# Minibinder design against an H-type lectin domain

The target was an H-type lectin domain-containing protein from *Sporofaciens musculi*.

Target sequence: MKKQYVQSGRASTQNVNGYFREIQITFPKAYKTIPTVVASLISVQTDSITVRLGCSVRDISTTGCKVYAMDPEGNITSQGYMITWIAVGEIN

Starting binder sequence: SEAAFQSFVKRLRDVVELFFQMLGAISGPVPDEAFEHVLRAVLKMMREDGLSYDDALQSKKFRKILKIAARMMKRGKWDDSEFDSVQ

Backbone model:
């Protein structure tokens, strides 16, 4: 039975001009094979949240992935949102 | 360089796909035909405004291109002259 190793974290949606953020996630420990990754936007403030925000996980590798966060109708402020992510897979 | 261009094309496709999905224009991958229309419009904008790859993706004109393209995607008919309103 192959053991599954869980890693997780939070990443800032740091200030970038425009309507989307491209965030690189690096796993603390590299996986042996490409892991399963899920990510979500979370609010870290009590201010209003637009339901138009979305995110997408791309380019999953043994060492990391990219996450895009987007507001197609407005400007994302970096204050009040972070990416929370979980990766699960085999390690060496 | 060719590597930088191919990297830009990949990033552009990822952004277009998320944008179209969030607006309900597609439910899966962006079709190649749709992407080609957007790519042409973006490259034209970049040439006219002298934008780098990174600056192009963050520009307000790019967002306008995506909104116009999403409308055409929902409609099912492409007409690149509709991008002429991007200024």

All structures and outcomes described here were computed predictions of the binding interface, not measurements.

## 1. Candidate D14E/E17Y

The predicted effect of D14E/E17Y on binding was strongly detrimental relative to the starting design, which remained the running best. On binder helix 1, D14 and E17 had both formed salt bridges with target R58, and D14 had also packed against target Y68. The candidate could not be placed reliably, perhaps because lengthening one acid and removing the other disrupted the pairing with the arginine.

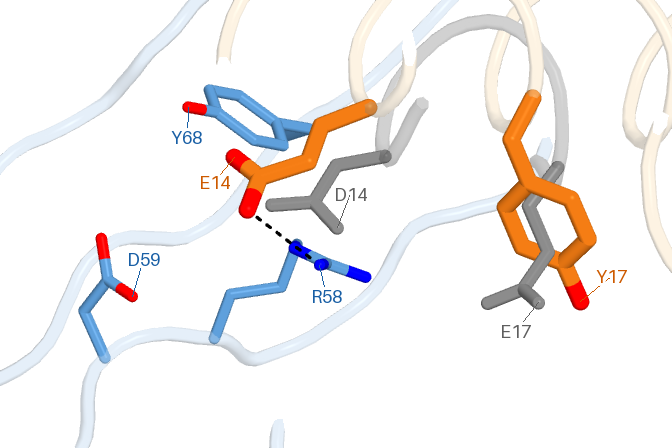
Binder edits D14E/E17Y near target R58, D59 and Y68, with old side chains in gray, new ones in orange and target residues in blue. Only one of the repeated predictions is pictured each time, with dashes for its possible hydrogen bonds; only those that persist from model to model count as bonds in the text.

## 2. Candidate R11Y/Q58L/F62V

The computed outcome of R11Y/Q58L/F62V was a large loss of binding. Binder R11, on helix 1, had formed a salt bridge with target E22, which tyrosine cannot replace. Binder Q58 (helix 3) and F62 (helix 4) had rested against target F20 and Y19, respectively. No dependable complex emerged, and the edits' contributions could not be separated.

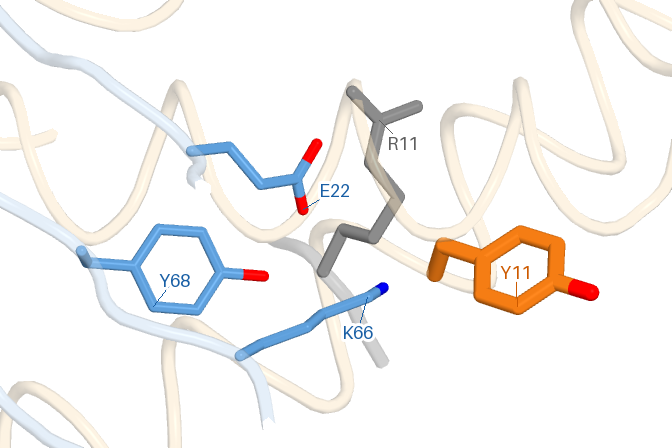
R11Y, overlaid on the earlier design's pose, near target E22, K66 and Y68.

## 3. Candidate R47E/F62G

The R47E/F62G mutant was predicted to bind far more avidly and became the running best. Position 47, on binder helix 2, made no stable target contact before or after. G62 only grazed target Y19, where phenylalanine had packed, while binder V15 gained contact with that tyrosine and binder E17 packed against target R58. Removing the ring may have let helix 1 settle against the target, although the charge reversal at position 47 could also have contributed.

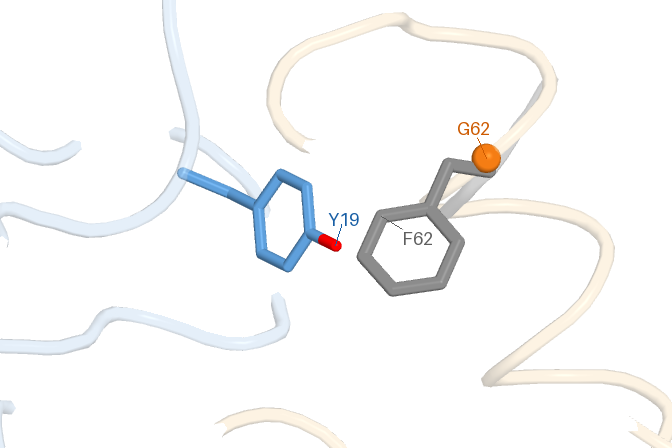
F62G beside target Y19.

## 4. Candidate D14E/V15I/K67N

Under D14E/V15I/K67N, predicted affinity fell sharply, and the binding geometry became uncertain. Binder D14 had paired with target R58 and K66 and hydrogen-bonded to Y68. Binder V15 had nestled among target Y19, F20, Y68 and M70, and binder K67, on helix 4, had paired with target E73. Longer side chains may have crowded positions 14 and 15, and asparagine could not supply the charge at 67.

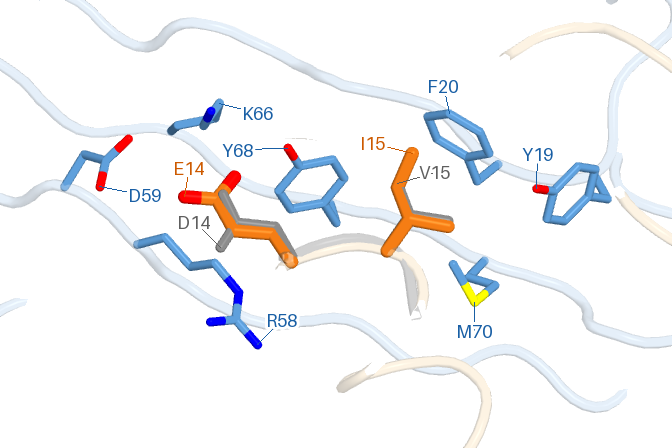
V15I and D14E, overlaid on the earlier design's pose, near target Y19, F20, R58, K66, Y68 and M70.

## 5. Candidate M22F/L23R/L57F

The M22F/L23R/L57F variant's modelled binding fell far short of the running best. On binder helix 1, F22 kept methionine's contacts with target G54, M70 and P72 but lost L53. Binder R23 still touched target P72 and added a salt bridge to E73. On helix 3, binder F57 stayed against target F20 but lost a backbone hydrogen bond to Y19. Binder V15 also parted from target Y68 and M70, suggesting that the rigid rings disturbed the packing.

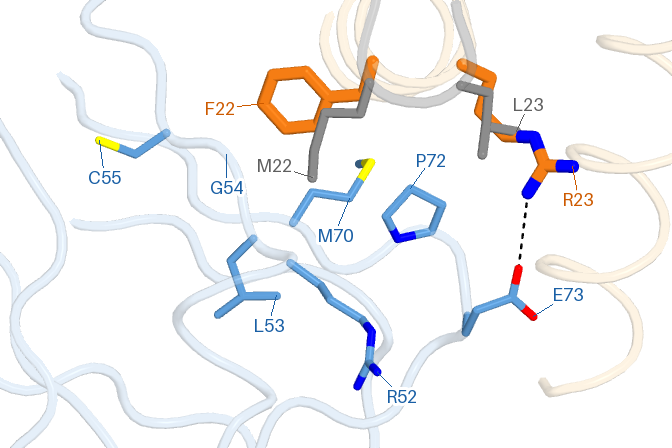
M22F and L23R near target L53, G54, M70, P72 and E73.

## 6. Candidate L18Y/F19Q/L23Q

The binding prediction for L18Y/F19Q/L23Q was a large loss. On helix 1, binder L18 had covered target C55, S56, Y68 and M70, binder F19 had touched target Y19, M70 and P72, and binder L23 had leaned on P72. The candidate found no credible placement. Adding polar groups together across this largely nonpolar face probably carried a cost in shedding water.

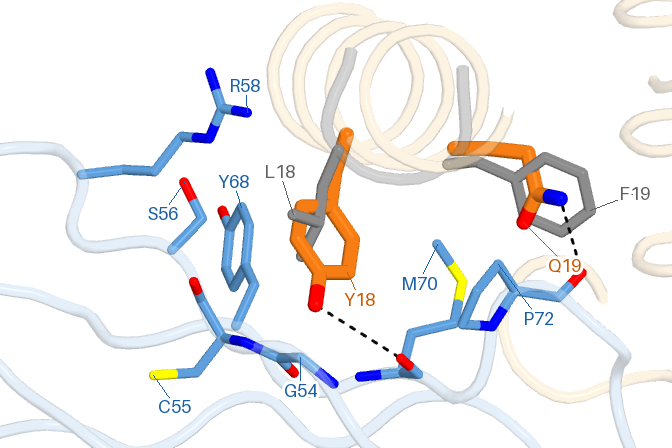
L18Y and F19Q near target C55, S56, Y68, M70 and P72.

## 7. Candidate F19L/L23I

The expected effect of F19L/L23I on binding was highly unfavorable. Binder I23 preserved the contact with target P72, but binder L19 touched only target Y19, giving up M70 and P72. Binder V15 also lost target Y19 and M70. Leucine was apparently too short to span the patch that phenylalanine had covered, though it was not tested alone.

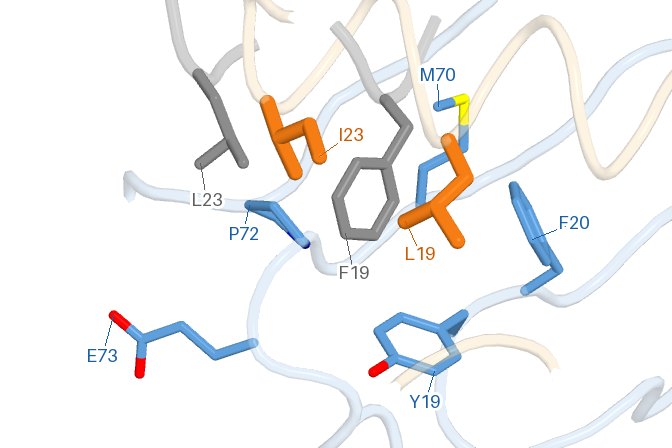
F19L and L23I near target Y19, M70 and P72.

## 8. Candidate L57K/R63I/L66A

The modelled outcome of L57K/R63I/L66A was a severe loss of binding, with no trustworthy arrangement of the complex. Binder L57 had packed against target F20. On helix 4, binder L66 had touched target Y19, while binder R63 had lain along target Y19, E73 and G74 and hydrogen-bonded to the P72 backbone. Isoleucine cannot donate that bond, and the other edits reduced nonpolar surface beside the target's aromatic rings.

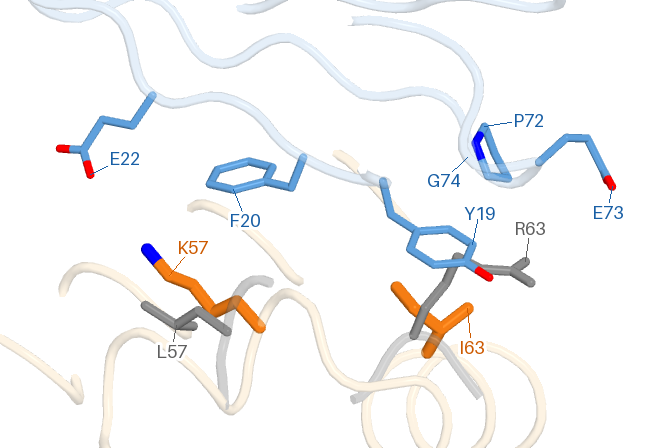
R63I and L57K near target Y19, F20, P72, E73 and G74.

## 9. Candidate V15A/L23F/L66S

The V15A/L23F/L66S mutant was expected to bind much less avidly than the running best. Binder A15 retained target F20 but no longer reached Y19, Y68 or M70, and binder S66 made no lasting target contact. Binder F23 touched target E73 as well as P72. The underfilled space at position 15 was a plausible cause of the loss.

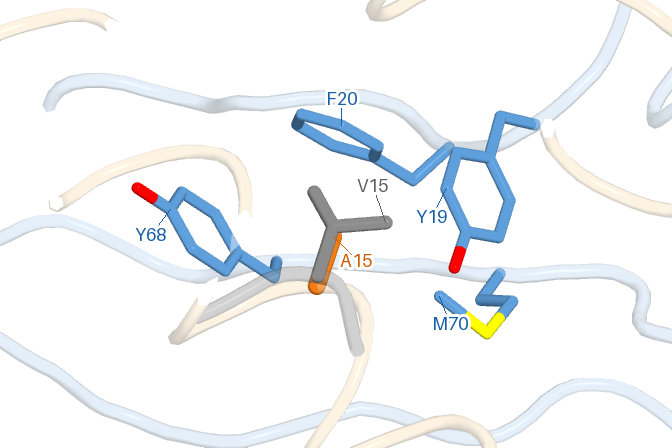
V15A among target Y19, F20, Y68 and M70.

## 10. Candidate L18F/L23I/K67R

With L18F/L23I/K67R, computed affinity dropped steeply. Binder F18 kept leucine's contacts and added target G54, while binder I23 stayed on target P72. Binder R67 retained the salt bridge to target E73 and gained a hydrogen bond to the P72 backbone, as binder R63 shifted its bonding to target G74 and N75. Binder V15 lost target M70, but the contacts did not readily explain so large a decline.

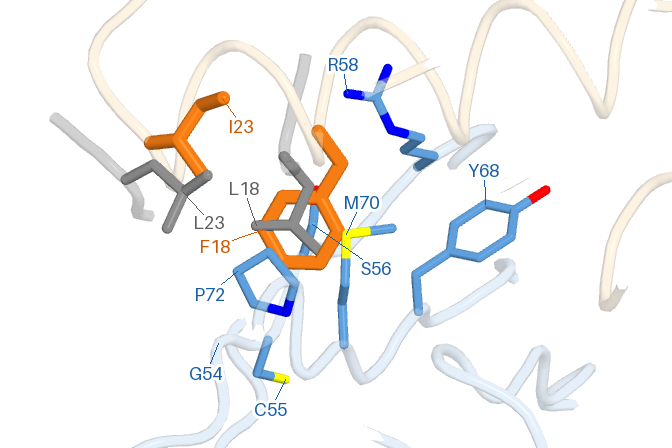
L18F and L23I near target G54, C55, S56, Y68, M70 and P72.

## 11. Candidate D14S/M22F

The D14S/M22F variant's predicted binding greatly underperformed the running best, and its position on the target was unresolved. Serine removed the charge that binder D14 had offered to target R58 and K66. Phenylalanine again replaced the flexible binder M22, which had lain across target L53, G54, M70 and P72. Either edit could have been responsible.

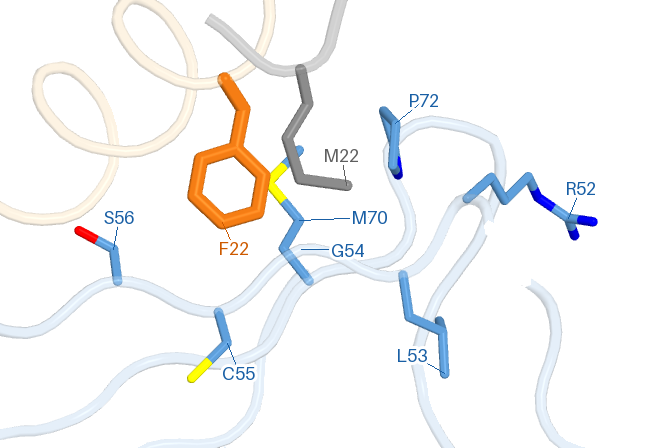
M22F near target L53, G54, M70 and P72.

## 12. Candidate M22L/L57W

The computed verdict on M22L/L57W was a large loss of binding. Binder W57 kept both the packing against target F20 and the backbone hydrogen bond to Y19. Binder L22, like F22 in candidate 5, missed target L53, suggesting that methionine's unbranched reach mattered. Packing of binder V15 against target Y19 and of binder E17 against target R58 also disappeared.

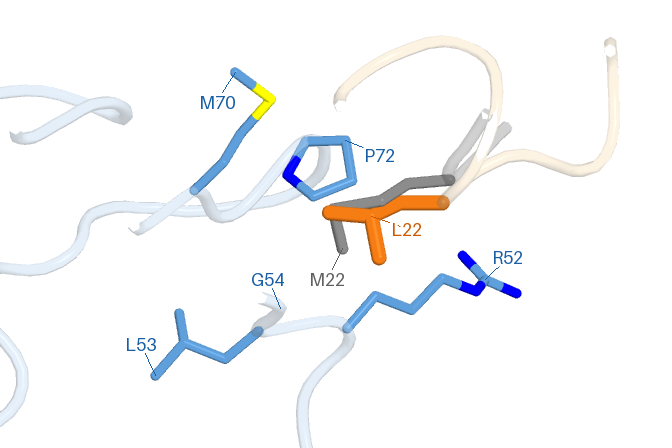
M22L near target L53, G54, M70 and P72.

## 13. Candidate K10R/R11L/R63T

The predicted effect of K10R/R11L/R63T on binding was severely detrimental, and no reliable binding mode was found. On helix 1, binder K10 and R11 had formed salt bridges with target D59 and E22, respectively. R10 preserved the charge, but L11 did not, and binder T63 was probably too short to reach the target P72 backbone.

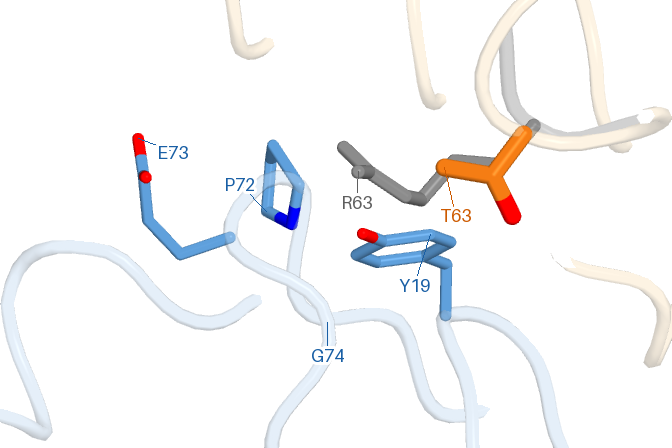
R63T near target Y19, P72, E73 and G74.

## 14. Candidate K10H/F19Y

The expected outcome of K10H/F19Y was a loss of binding. Binder H10 packed against target D59 and exchanged the salt bridge for a hydrogen bond. The binder's new tyrosine kept target M70 and P72 but lost target Y19. The salt bridge from binder K67 to target E73 and the packing of binder L18 against target Y68 also vanished. Weaker charge pairing may have contributed.

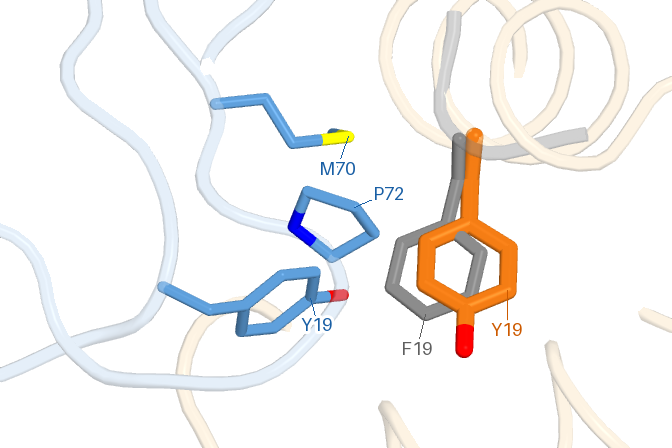
Binder edit F19Y near target Y19, M70 and P72.

## 15. Candidate V16T/F19M/L23K

The V16T/F19M/L23K mutant was predicted to bind more avidly and became the running best. Position 16, on binder helix 1, had no persistent target contact either way. Binder M19 held target M70 and P72, which leucine had not, while binder K23 traded packing on target P72 for a salt bridge to E73. Binder M19 and L66 no longer touched target Y19.

Flexible packing beside a complementary charge may have explained the gain, but no edit was isolated. R23 had made the same bridge in candidate 5, so that bridge did not guarantee improvement.

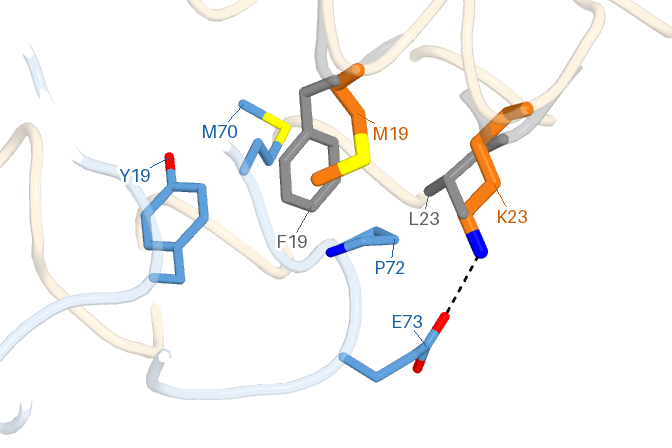
F19M and L23K near target Y19, M70, P72 and E73.

## 16. Candidate Q58S/M73E

Under Q58S/M73E, modelled affinity went down. Binder Q58 had packed against target G18 and F20 and hydrogen-bonded to the backbone of target Y19 and F20, whereas the shorter serine only brushed these residues. Binder position 73, on helix 4, made no sustained target contact before or after, so losing glutamine's reach was the likelier cause.

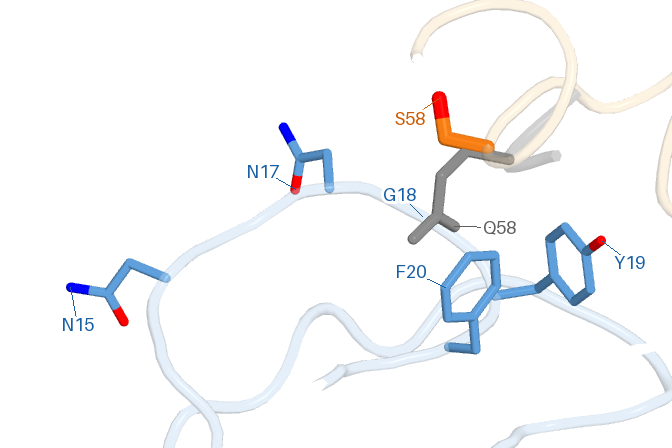
Q58S near target G18, Y19 and F20.

## 17. Candidate D14L/E17R/R63Y

The D14L/E17R/R63Y variant's predicted binding lagged far behind the running best, with no convincing fit to the target. The edits removed both binder acids that had paired with target R58 and put a like charge in place of one. They also replaced binder R63, which had hydrogen-bonded to the backbone of target P72 and E73. Repulsion and lost polar bonds probably acted together.

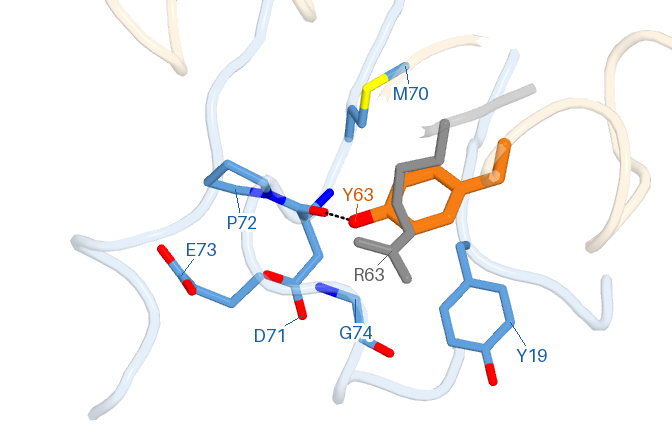
R63Y near target Y19, P72, E73 and G74.

## The final design

Candidate 15 was the best overall, carrying R47E/F62G from candidate 3 together with V16T/F19M/L23K. Its interface was modelled with confidence, and it was predicted to bind far better than the starting design.

Final binder sequence: SEAAFQSFVKRLRDVTELMFQMKGAISGPVPDEAFEHVLRAVLKMMEEDGLSYDDALQSKKGRKILKIAARMMKRGKWDDSEFDSVQ

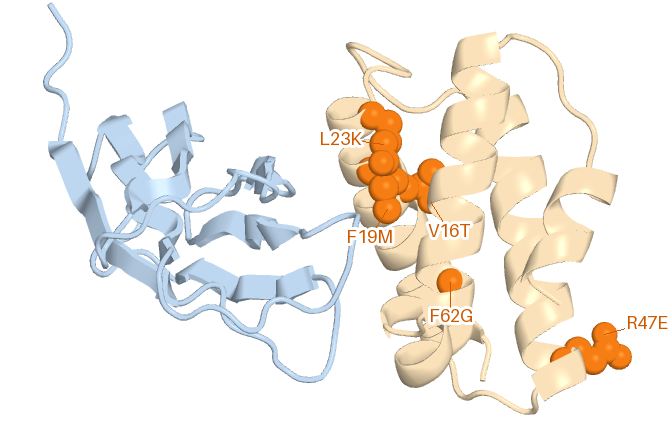
The final complex, with the target in pale blue, the binder in pale orange and side chains that differ from the start as orange spheres.

## What the target wanted from a binder

Because every candidate combined edits, preferences at single positions remained inferences.

The predictions favored a nonpolar face on binder helix 1 covering target Y68, M70 and P72. This meant a compact valine at 15, leucine at 18 and a long, flexible methionine at 22, with methionine also suiting 19. Around that face, they favored complementary charges: binder D14 and E17 for target R58, binder K10 for target D59, binder R11 for target E22, and binder K23 and K67 for target E73.

At the target's loops, the predictions favored long polar side chains that reached the backbone, with binder Q58 bonding to target Y19 and F20 and binder R63 to target P72 and E73. Binder L57 supplied packing against target F20, and glycine at binder position 62 accompanied the largest predicted gain.

The predictions disfavored candidates that put aromatic rings at binder positions 18, 22 or 57, resized V15, altered D14, shortened Q58 or replaced R63. Even chemically conservative edits appeared in large predicted losses, suggesting that side-chain length and shape mattered alongside charge and hydrophobicity.